Engineer: What is the target, and where is the site?

Analyst: It is a NIPSNAP protein from Paenibacillus, possibly just one domain. The site is mostly helical, with a loop and one strand residue. All structures and outcomes here come from computation, not measurement.

Engineer: The target sequence is: MGIVFAEYRIDAASRTDYLTWAAVLKQEHARLEVYEGTEQPNLFVEIWSGLSDEEYAALKTARIGGGGGEASDGPADGRLDGWRTMERWVVGGRGKIHMWQFKPIEAEKA

The starting nanobody is: QVQLVESGGGLVQVGGSLRLSCVVSGSPFFGSDMGWYRQAPGKRREMVADIILGVLLKYAGSVKGRFTISRDNAKKTSYLQMNNVKPEDTGVYYCRLKKSRDYWGQGTQVTVSS

The two are predicted to dock like this:
Amino acid sequence: MGIVFAEYRIDAASRTDYLTWAAVLKQEHARLEVYEGTEQPNLFVEIWSGLSDEEYAALKTARIGGGGGEASDGPADGRLDGWRTMERWVVGGRGKIHMWQFKPIEAEKA
Amino acid sequence: QVQLVESGGGLVQVGGSLRLSCVVSGSPFFGSDMGWYRQAPGKRREMVADIILGVLLKYAGSVKGRFTISRDNAKKTSYLQMNNVKPEDTGVYYCRLKKSRDYWGQGTQVTVSS
Repeated sequence: MGIVFAEYRIDAASRTDYLTWAAVLKQEHARLEVYEGTEQPNLFVEIWSGLSDEEYAALKTARIGGGGGEASDGPADGRLDGWRTMERWVVGGRGKIHMWQFKPIEAEKA
Repeated sequence: QVQLVESGGGLVQVGGSLRLSCVVSGSPFFGSDMGWYRQAPGKRREMVADIILGVLLKYAGSVKGRFTISRDNAKKTSYLQMNNVKPEDTGVYYCRLKKSRDYWGQGTQVTVSS
């Protein structure tokens, strides 16, 4: 069971809007935790627990696109206006949203 | 208070089409995990279609190619388009919204007749 990590910096002027958005996101997704840097204001990290490989790929495509994933299409299907909303608050835009999947390490020999 | 209200059920002939709707109130509505489930008499409630993270569509094997799940975020509504229906599609169809907990509608009956 692994995690999906997302990291980005929010523009200071957009902090209140971002926090409102993030609060809704946490209510919508029990698998999500969101953290802020204790020494780096407005640096945020999302930790997603229990996403499958397929879920990770779909979410990454929706959040940052172009990485070999396909854009969502079709009328009224899965459109991601809520996911794209936060891009305008990110310092450096969508290209500075860093998202990766991590797996548990195996125990080292004693 | 989160509420889910299904509509659009009814009688439909074999091979016909029907569109179910689920209106969600009392909750923000974006990126959510949501889906449609059904229960035939004497059977367990089963997944029909899911939208996961607002971006990933999954279908039960028995409905692939015939049913389509979609959503309209502005109207806070999920849809299940049922095409080429079969007698085995008969049952009560429930809308599900998964957040920190599961929310279910009261269900809408779909009856497929010849």

Both are numbered sequentially, without an antibody scheme. What happens with D33->E in CDR1 plus I52->N in CDR2?

Analyst: The pair ranks far lower than the start. D33 forms a salt bridge with target R31 and I52 rests against target E55, but the variant has no reliable placement, so neither mutation can be singled out.

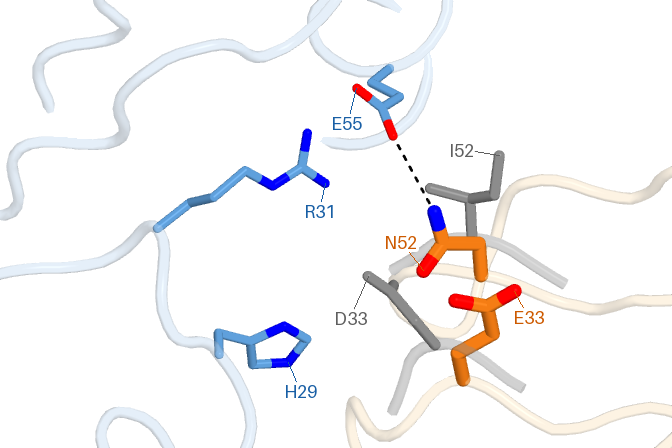
D33->E and I52->N near target H29, R31 and E55, with old side chains gray, new ones orange and target residues blue. Each close-up shows one of several predicted models, with close polar atoms joined by dashes; a bond that most other predictions lack is treated as absent in the text.

Engineer: And K99->P in CDR3?

Analyst: It ranks about level, so the start remains the incumbent. Proline still touches target E28 but gives up lysine's salt bridge, suggesting that this charge pair adds little.

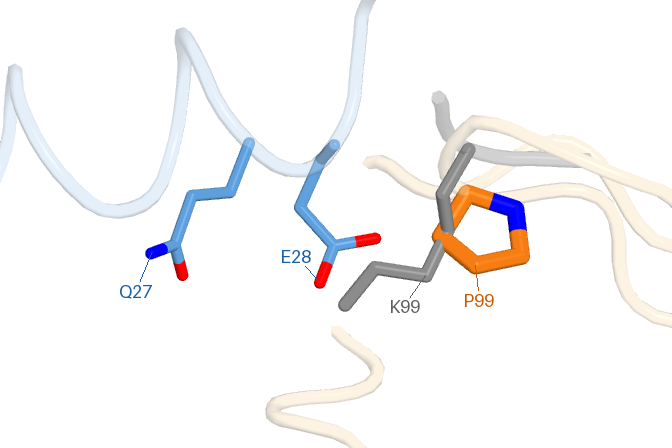
K99->P beside target Q27 and E28.

Engineer: What about F30->Y in CDR1 with G54->P in CDR2?

Analyst: The calculation strongly disfavors them. F30 lies against target W21, V24, L25 and G82, while G54 grazes target R79. A hydroxyl on that greasy patch or a stiffened loop could be responsible, but the variant's pose is too uncertain to tell.

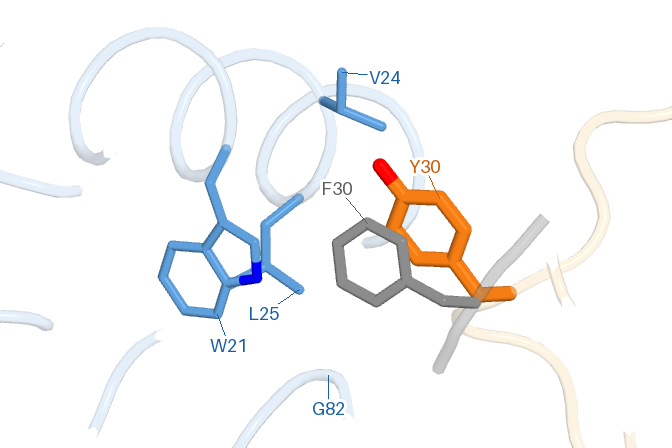
F30->Y with target W21, V24, L25 and G82.

Engineer: How does L56->K in CDR2 fare?

Analyst: It ranks much lower. Leucine sits against target E54, E55 and A58. Lysine might seem a natural partner for glutamates, yet no dependable pose emerges, so nearby opposite charge is apparently not enough.

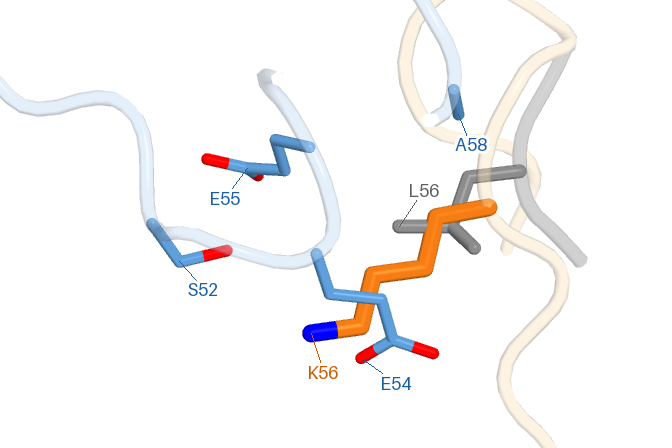
L56->K, laid onto the earlier design's pose, near target E54, E55 and A58.

Engineer: What does G31->T do in CDR1?

Analyst: It is strongly favored by the calculation and becomes the incumbent. Glycine offers only a backbone hydrogen bond to target H29. Threonine nestles against target L25, G82 and W83 and hydrogen bonds to E28 and H29 through both backbone and side chain. Its methyl and hydroxyl seem to suit this partly greasy, partly polar spot. Binder F30 and V55 also gain backbone bonds, though D33's salt bridge and some L53 packing go.

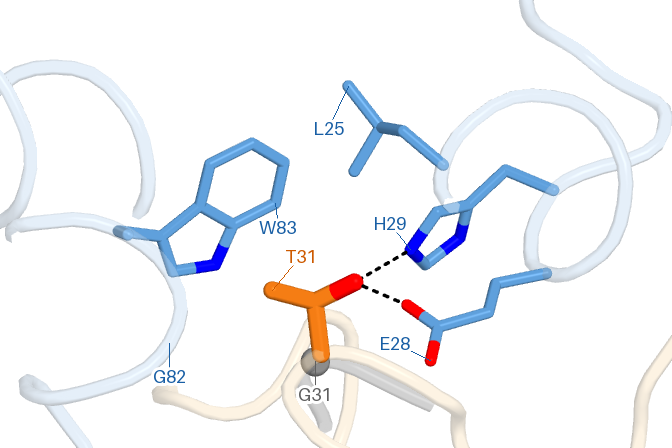
G31->T among target L25, E28, H29, G82 and W83.

Engineer: On that background, what about K99->T?

Analyst: This ranks higher and is carried forward. Lysine now only brushes target Q27 and E28, whereas threonine settles against E28. Binder P28 also reaches E28, and D33 recovers its salt bridge with target R31. A shorter side chain may let the loops seat better.

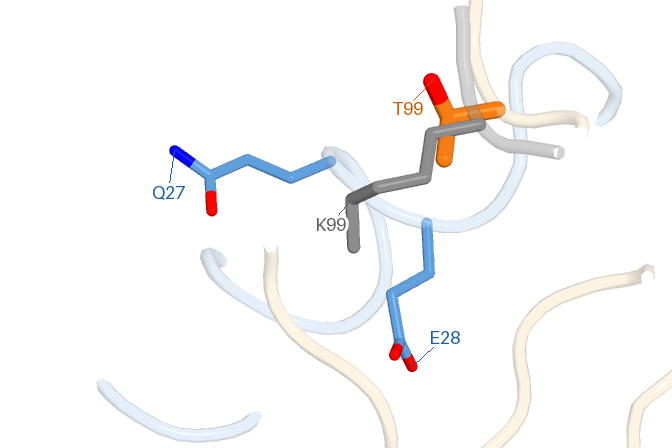
K99->T beside target Q27 and E28.

Engineer: And T31->K together with T99->L?

Analyst: That is computed to be highly unfavorable. K31 keeps the backbone bonds and reaches target W21, but loses threonine's side-chain bonds to E28 and H29. L99 still touches target E28, while binder F29 loses its backbone bond there. The missing hydroxyl at 31 is a plausible cause, though the mutations are not separated.

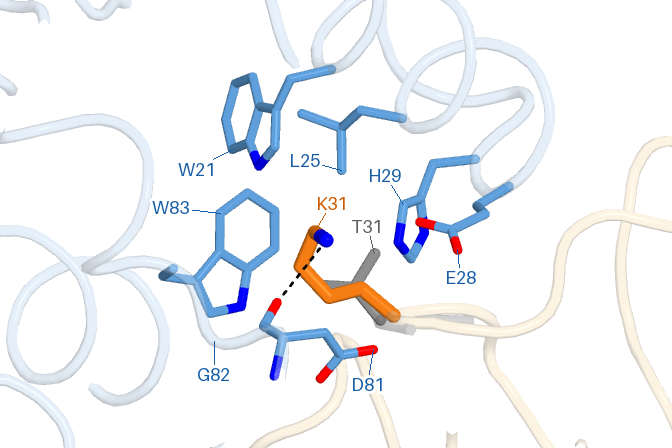
T31->K with target W21, L25, E28, H29 and W83.

Engineer: How about D33->K with V55->I in CDR2?

Analyst: The candidate ranks far below the incumbent. D33 pairs with target R31, and V55 contacts target A58, A62 and R79. Lysine could repel the arginine and isoleucine could crowd the helix, but without a trustworthy pose both remain guesses.

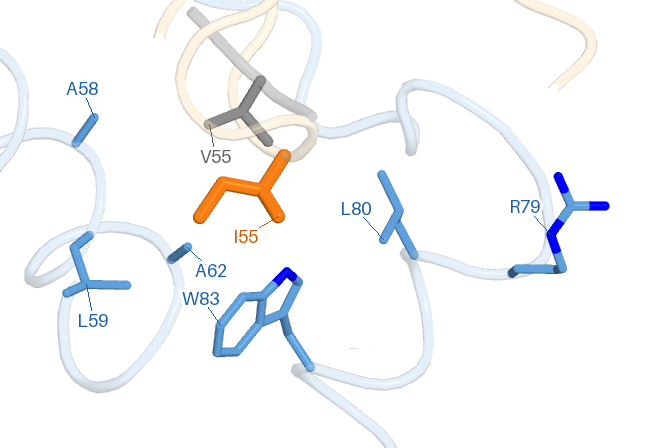
V55->I near target A58, L59, A62 and R79.

Engineer: What of T31->Y alone?

Analyst: It is heavily disfavored by the calculation. Tyrosine makes new hydrogen bonds to target W21 and the G82 backbone, but loses the W83 packing, both bonds to E28 and the side-chain bond to H29. The ring probably cannot reproduce threonine's compact fit.

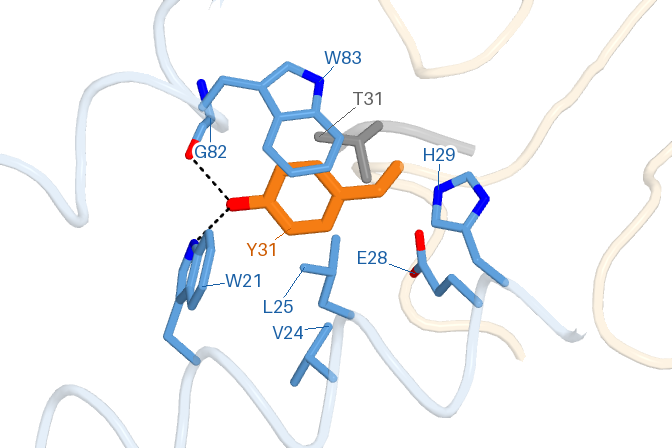
T31->Y among target W21, L25, E28, H29, G82 and W83.

Engineer: What happens with F30->G plus S100->H in CDR3?

Analyst: The pair is computed to be favorable and becomes the incumbent. Position 30 gives up packing on target V24 but keeps its backbone bond to E28. Where serine only skims target Q27 and A30, histidine lies against both and hydrogen bonds to the K26 backbone. Binder V55 also gains packing on target R79. Histidine's longer reach may help, but neither mutation can take the credit alone.

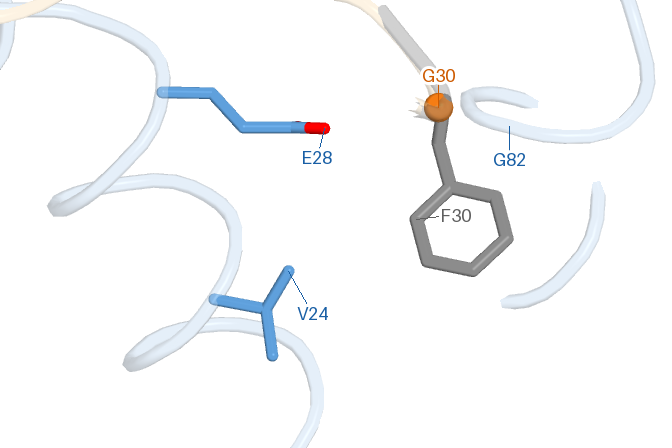
F30->G near target V24, E28 and G82.

Engineer: And S32->R in CDR1?

Analyst: It ranks far lower. Serine hardly meets target E28 and H29. Arginine presses against E28, but binder G30 and T31 lose their backbone bonds to it, suggesting that the added bulk displaces the loop.

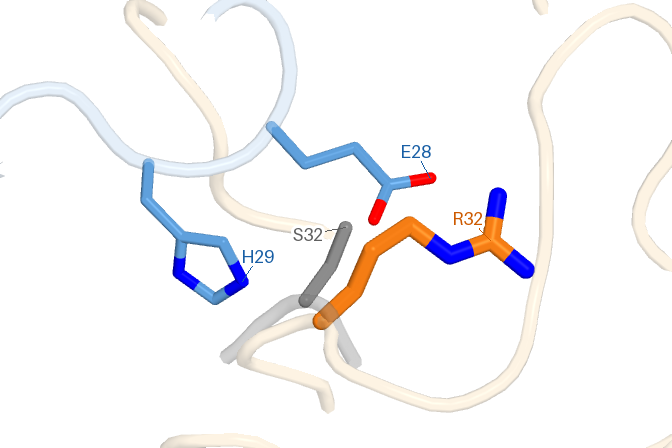
S32->R beside target E28 and H29.

Engineer: What about P28->N in CDR1 with V55->S?

Analyst: Together they are strongly disfavored by the calculation. Proline touches target V24, Q27 and E28, and asparagine retains only V24. Serine loses valine's snug contact with target A58, A62 and R79, plus the backbone bond to R79. Both trade nonpolar surface for polar groups, so either could be costly.

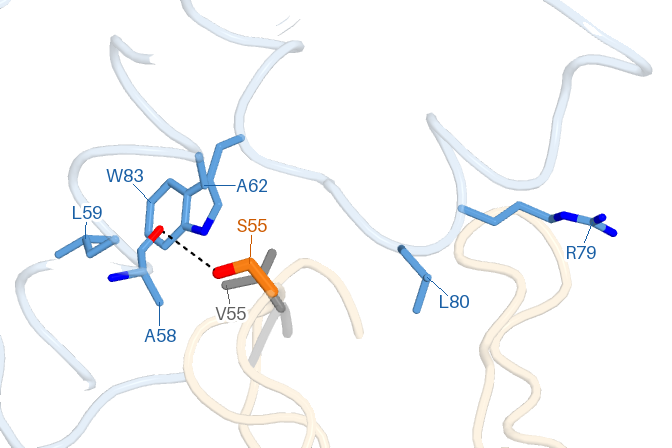
V55->S near target A58, L59, A62 and R79.

Engineer: How does L56->N compare?

Analyst: It is computed to be unfavorable. Asparagine keeps contact with target E55 and A58 but loses E54, and binder K58 switches its salt bridge from E54 to E55. Leucine may cover this helix face better.

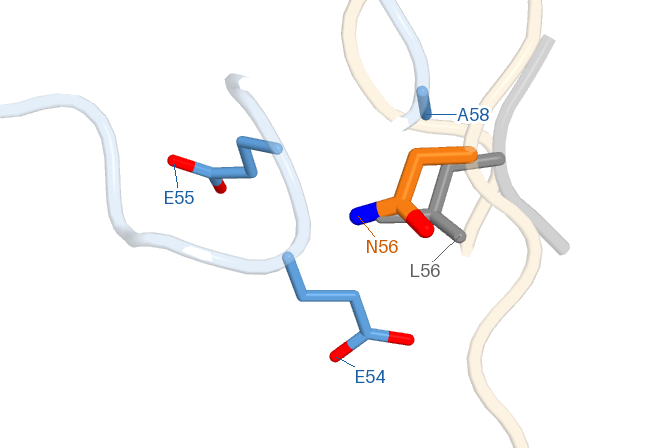
L56->N with target E54, E55 and A58.

Engineer: And S32->L?

Analyst: The candidate ranks much lower. Leucine adds packing on target E28 and H29, yet binder G30 and T31 again lose their backbone bonds to E28. Since charged and greasy replacements behave alike, size is the likely problem.

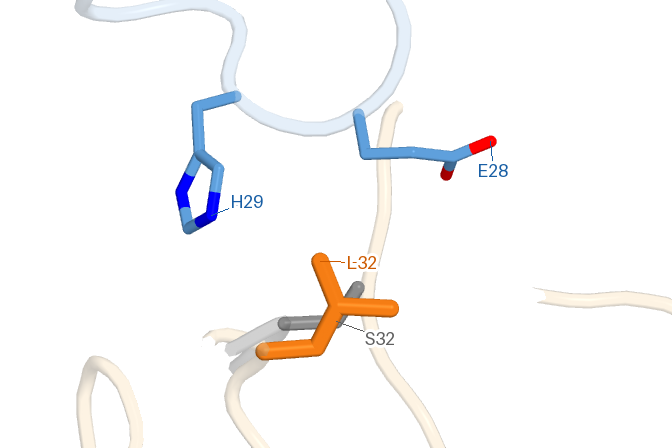
S32->L beside target E28 and H29.

Engineer: What does L56->R give?

Analyst: The calculation disfavors it. Arginine touches target E54, E55 and A58 as leucine does, but forms no salt bridge. Binder K58 loses its own with E54, and V55 loses packing on target R79. With lysine and asparagine also ranking lower, this position seems to prefer a nonpolar side chain despite its acidic neighbors.

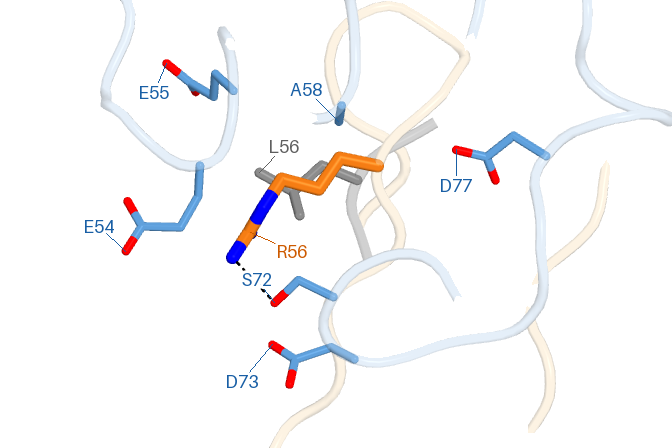
L56->R near target E54, E55 and A58.

Engineer: How about G30->A?

Analyst: The ranking is essentially unchanged, and glycine stays. The backbone bond to target E28 persists and binder L53 gains contact with target W83, so a methyl appears to be tolerated.

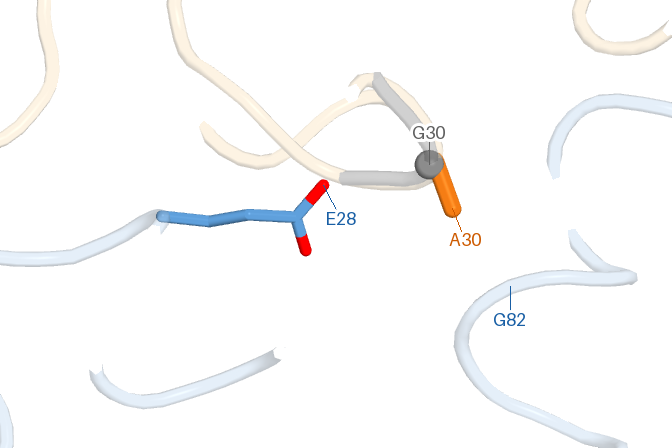
G30->A near target E28 and G82.

Engineer: And reverting with T99->K?

Analyst: That ranks lower. Lysine still touches target E28, without a salt bridge, while binder D33 loses its pairing with target R31 and P28 leaves target Q27. The long side chain may disturb neighboring contacts.

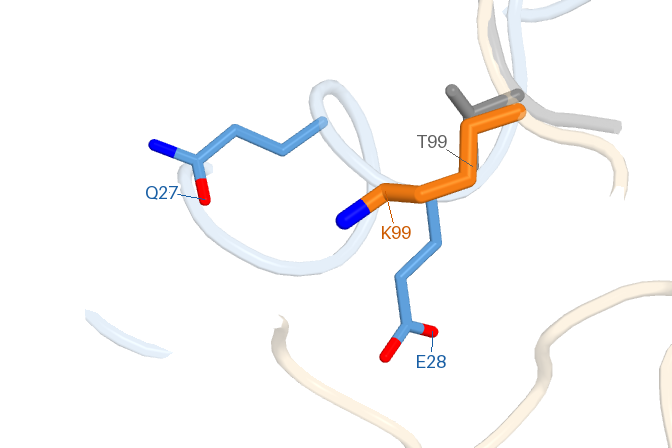
T99->K beside target Q27 and E28.

Engineer: What about P28->Y with G54->P?

Analyst: They are computed to be very unfavorable. Tyrosine only grazes target E28, giving up proline's hold on V24 and Q27. P54 gains packing and a backbone bond at target R79, which glycine scarcely touches, but binder D33's salt bridge and H100's hydrogen bond disappear. Both candidates with P54 rank far lower, though neither isolates it.

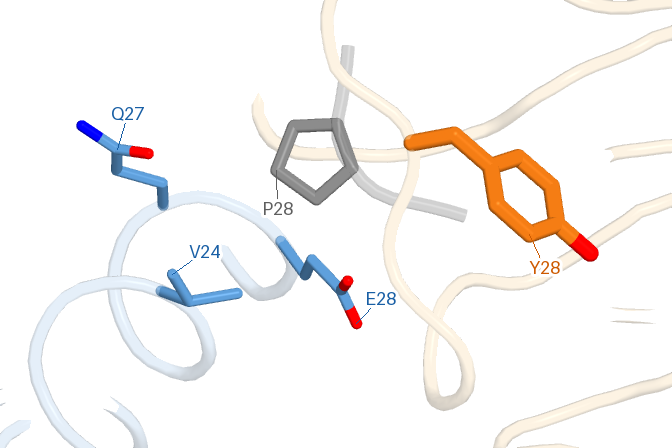
P28->Y near target V24, Q27 and E28.

Engineer: And T99->S?

Analyst: It ranks about the same, so threonine stays. Serine keeps the contact with target E28, suggesting that threonine's methyl matters little here.

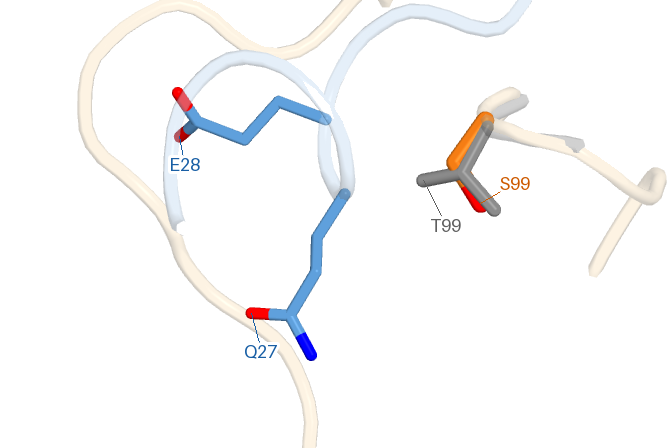
T99->S beside target Q27 and E28.

Engineer: Which design ranks highest overall?

Analyst: The one carrying F30->G, G31->T, K99->T and S100->H. It ranks far above the start, with a confidently predicted interface.

Its sequence is: QVQLVESGGGLVQVGGSLRLSCVVSGSPFGTSDMGWYRQAPGKRREMVADIILGVLLKYAGSVKGRFTISRDNAKKTSYLQMNNVKPEDTGVYYCRLKTHRDYWGQGTQVTVSS

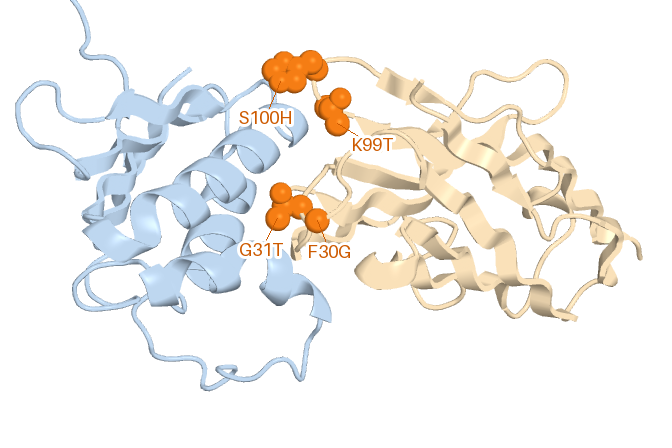
The final complex, with the target pale blue, the binder pale orange and side chains that differ from the start as orange spheres.

Engineer: So what does this target want from a binder?

Analyst: The predictions favor a CDR1 that hydrogen bonds closely to target E28 and H29. Threonine at binder position 31 is the clearest preference, supplying those bonds while packing against target L25, G82 and W83. Position 32 should stay small, and glycine or alanine serves at 30. In CDR3, they favor a short residue such as threonine or serine at 99.

In CDR2, they favor leucine at 56 against target E54, E55 and A58, beside the nonpolar I52, L53 and V55. Binder P28, H100 and the salt bridges from D33 to target R31 and K58 to target E54 round out the modelled interface, though none is varied alone.

Avoid bulk at 31 and 32, lysine at 99, and polar or positive replacements at 56, and be wary of proline at 54. Adding positive charge beside this target's glutamates brings no predicted gain in any candidate here.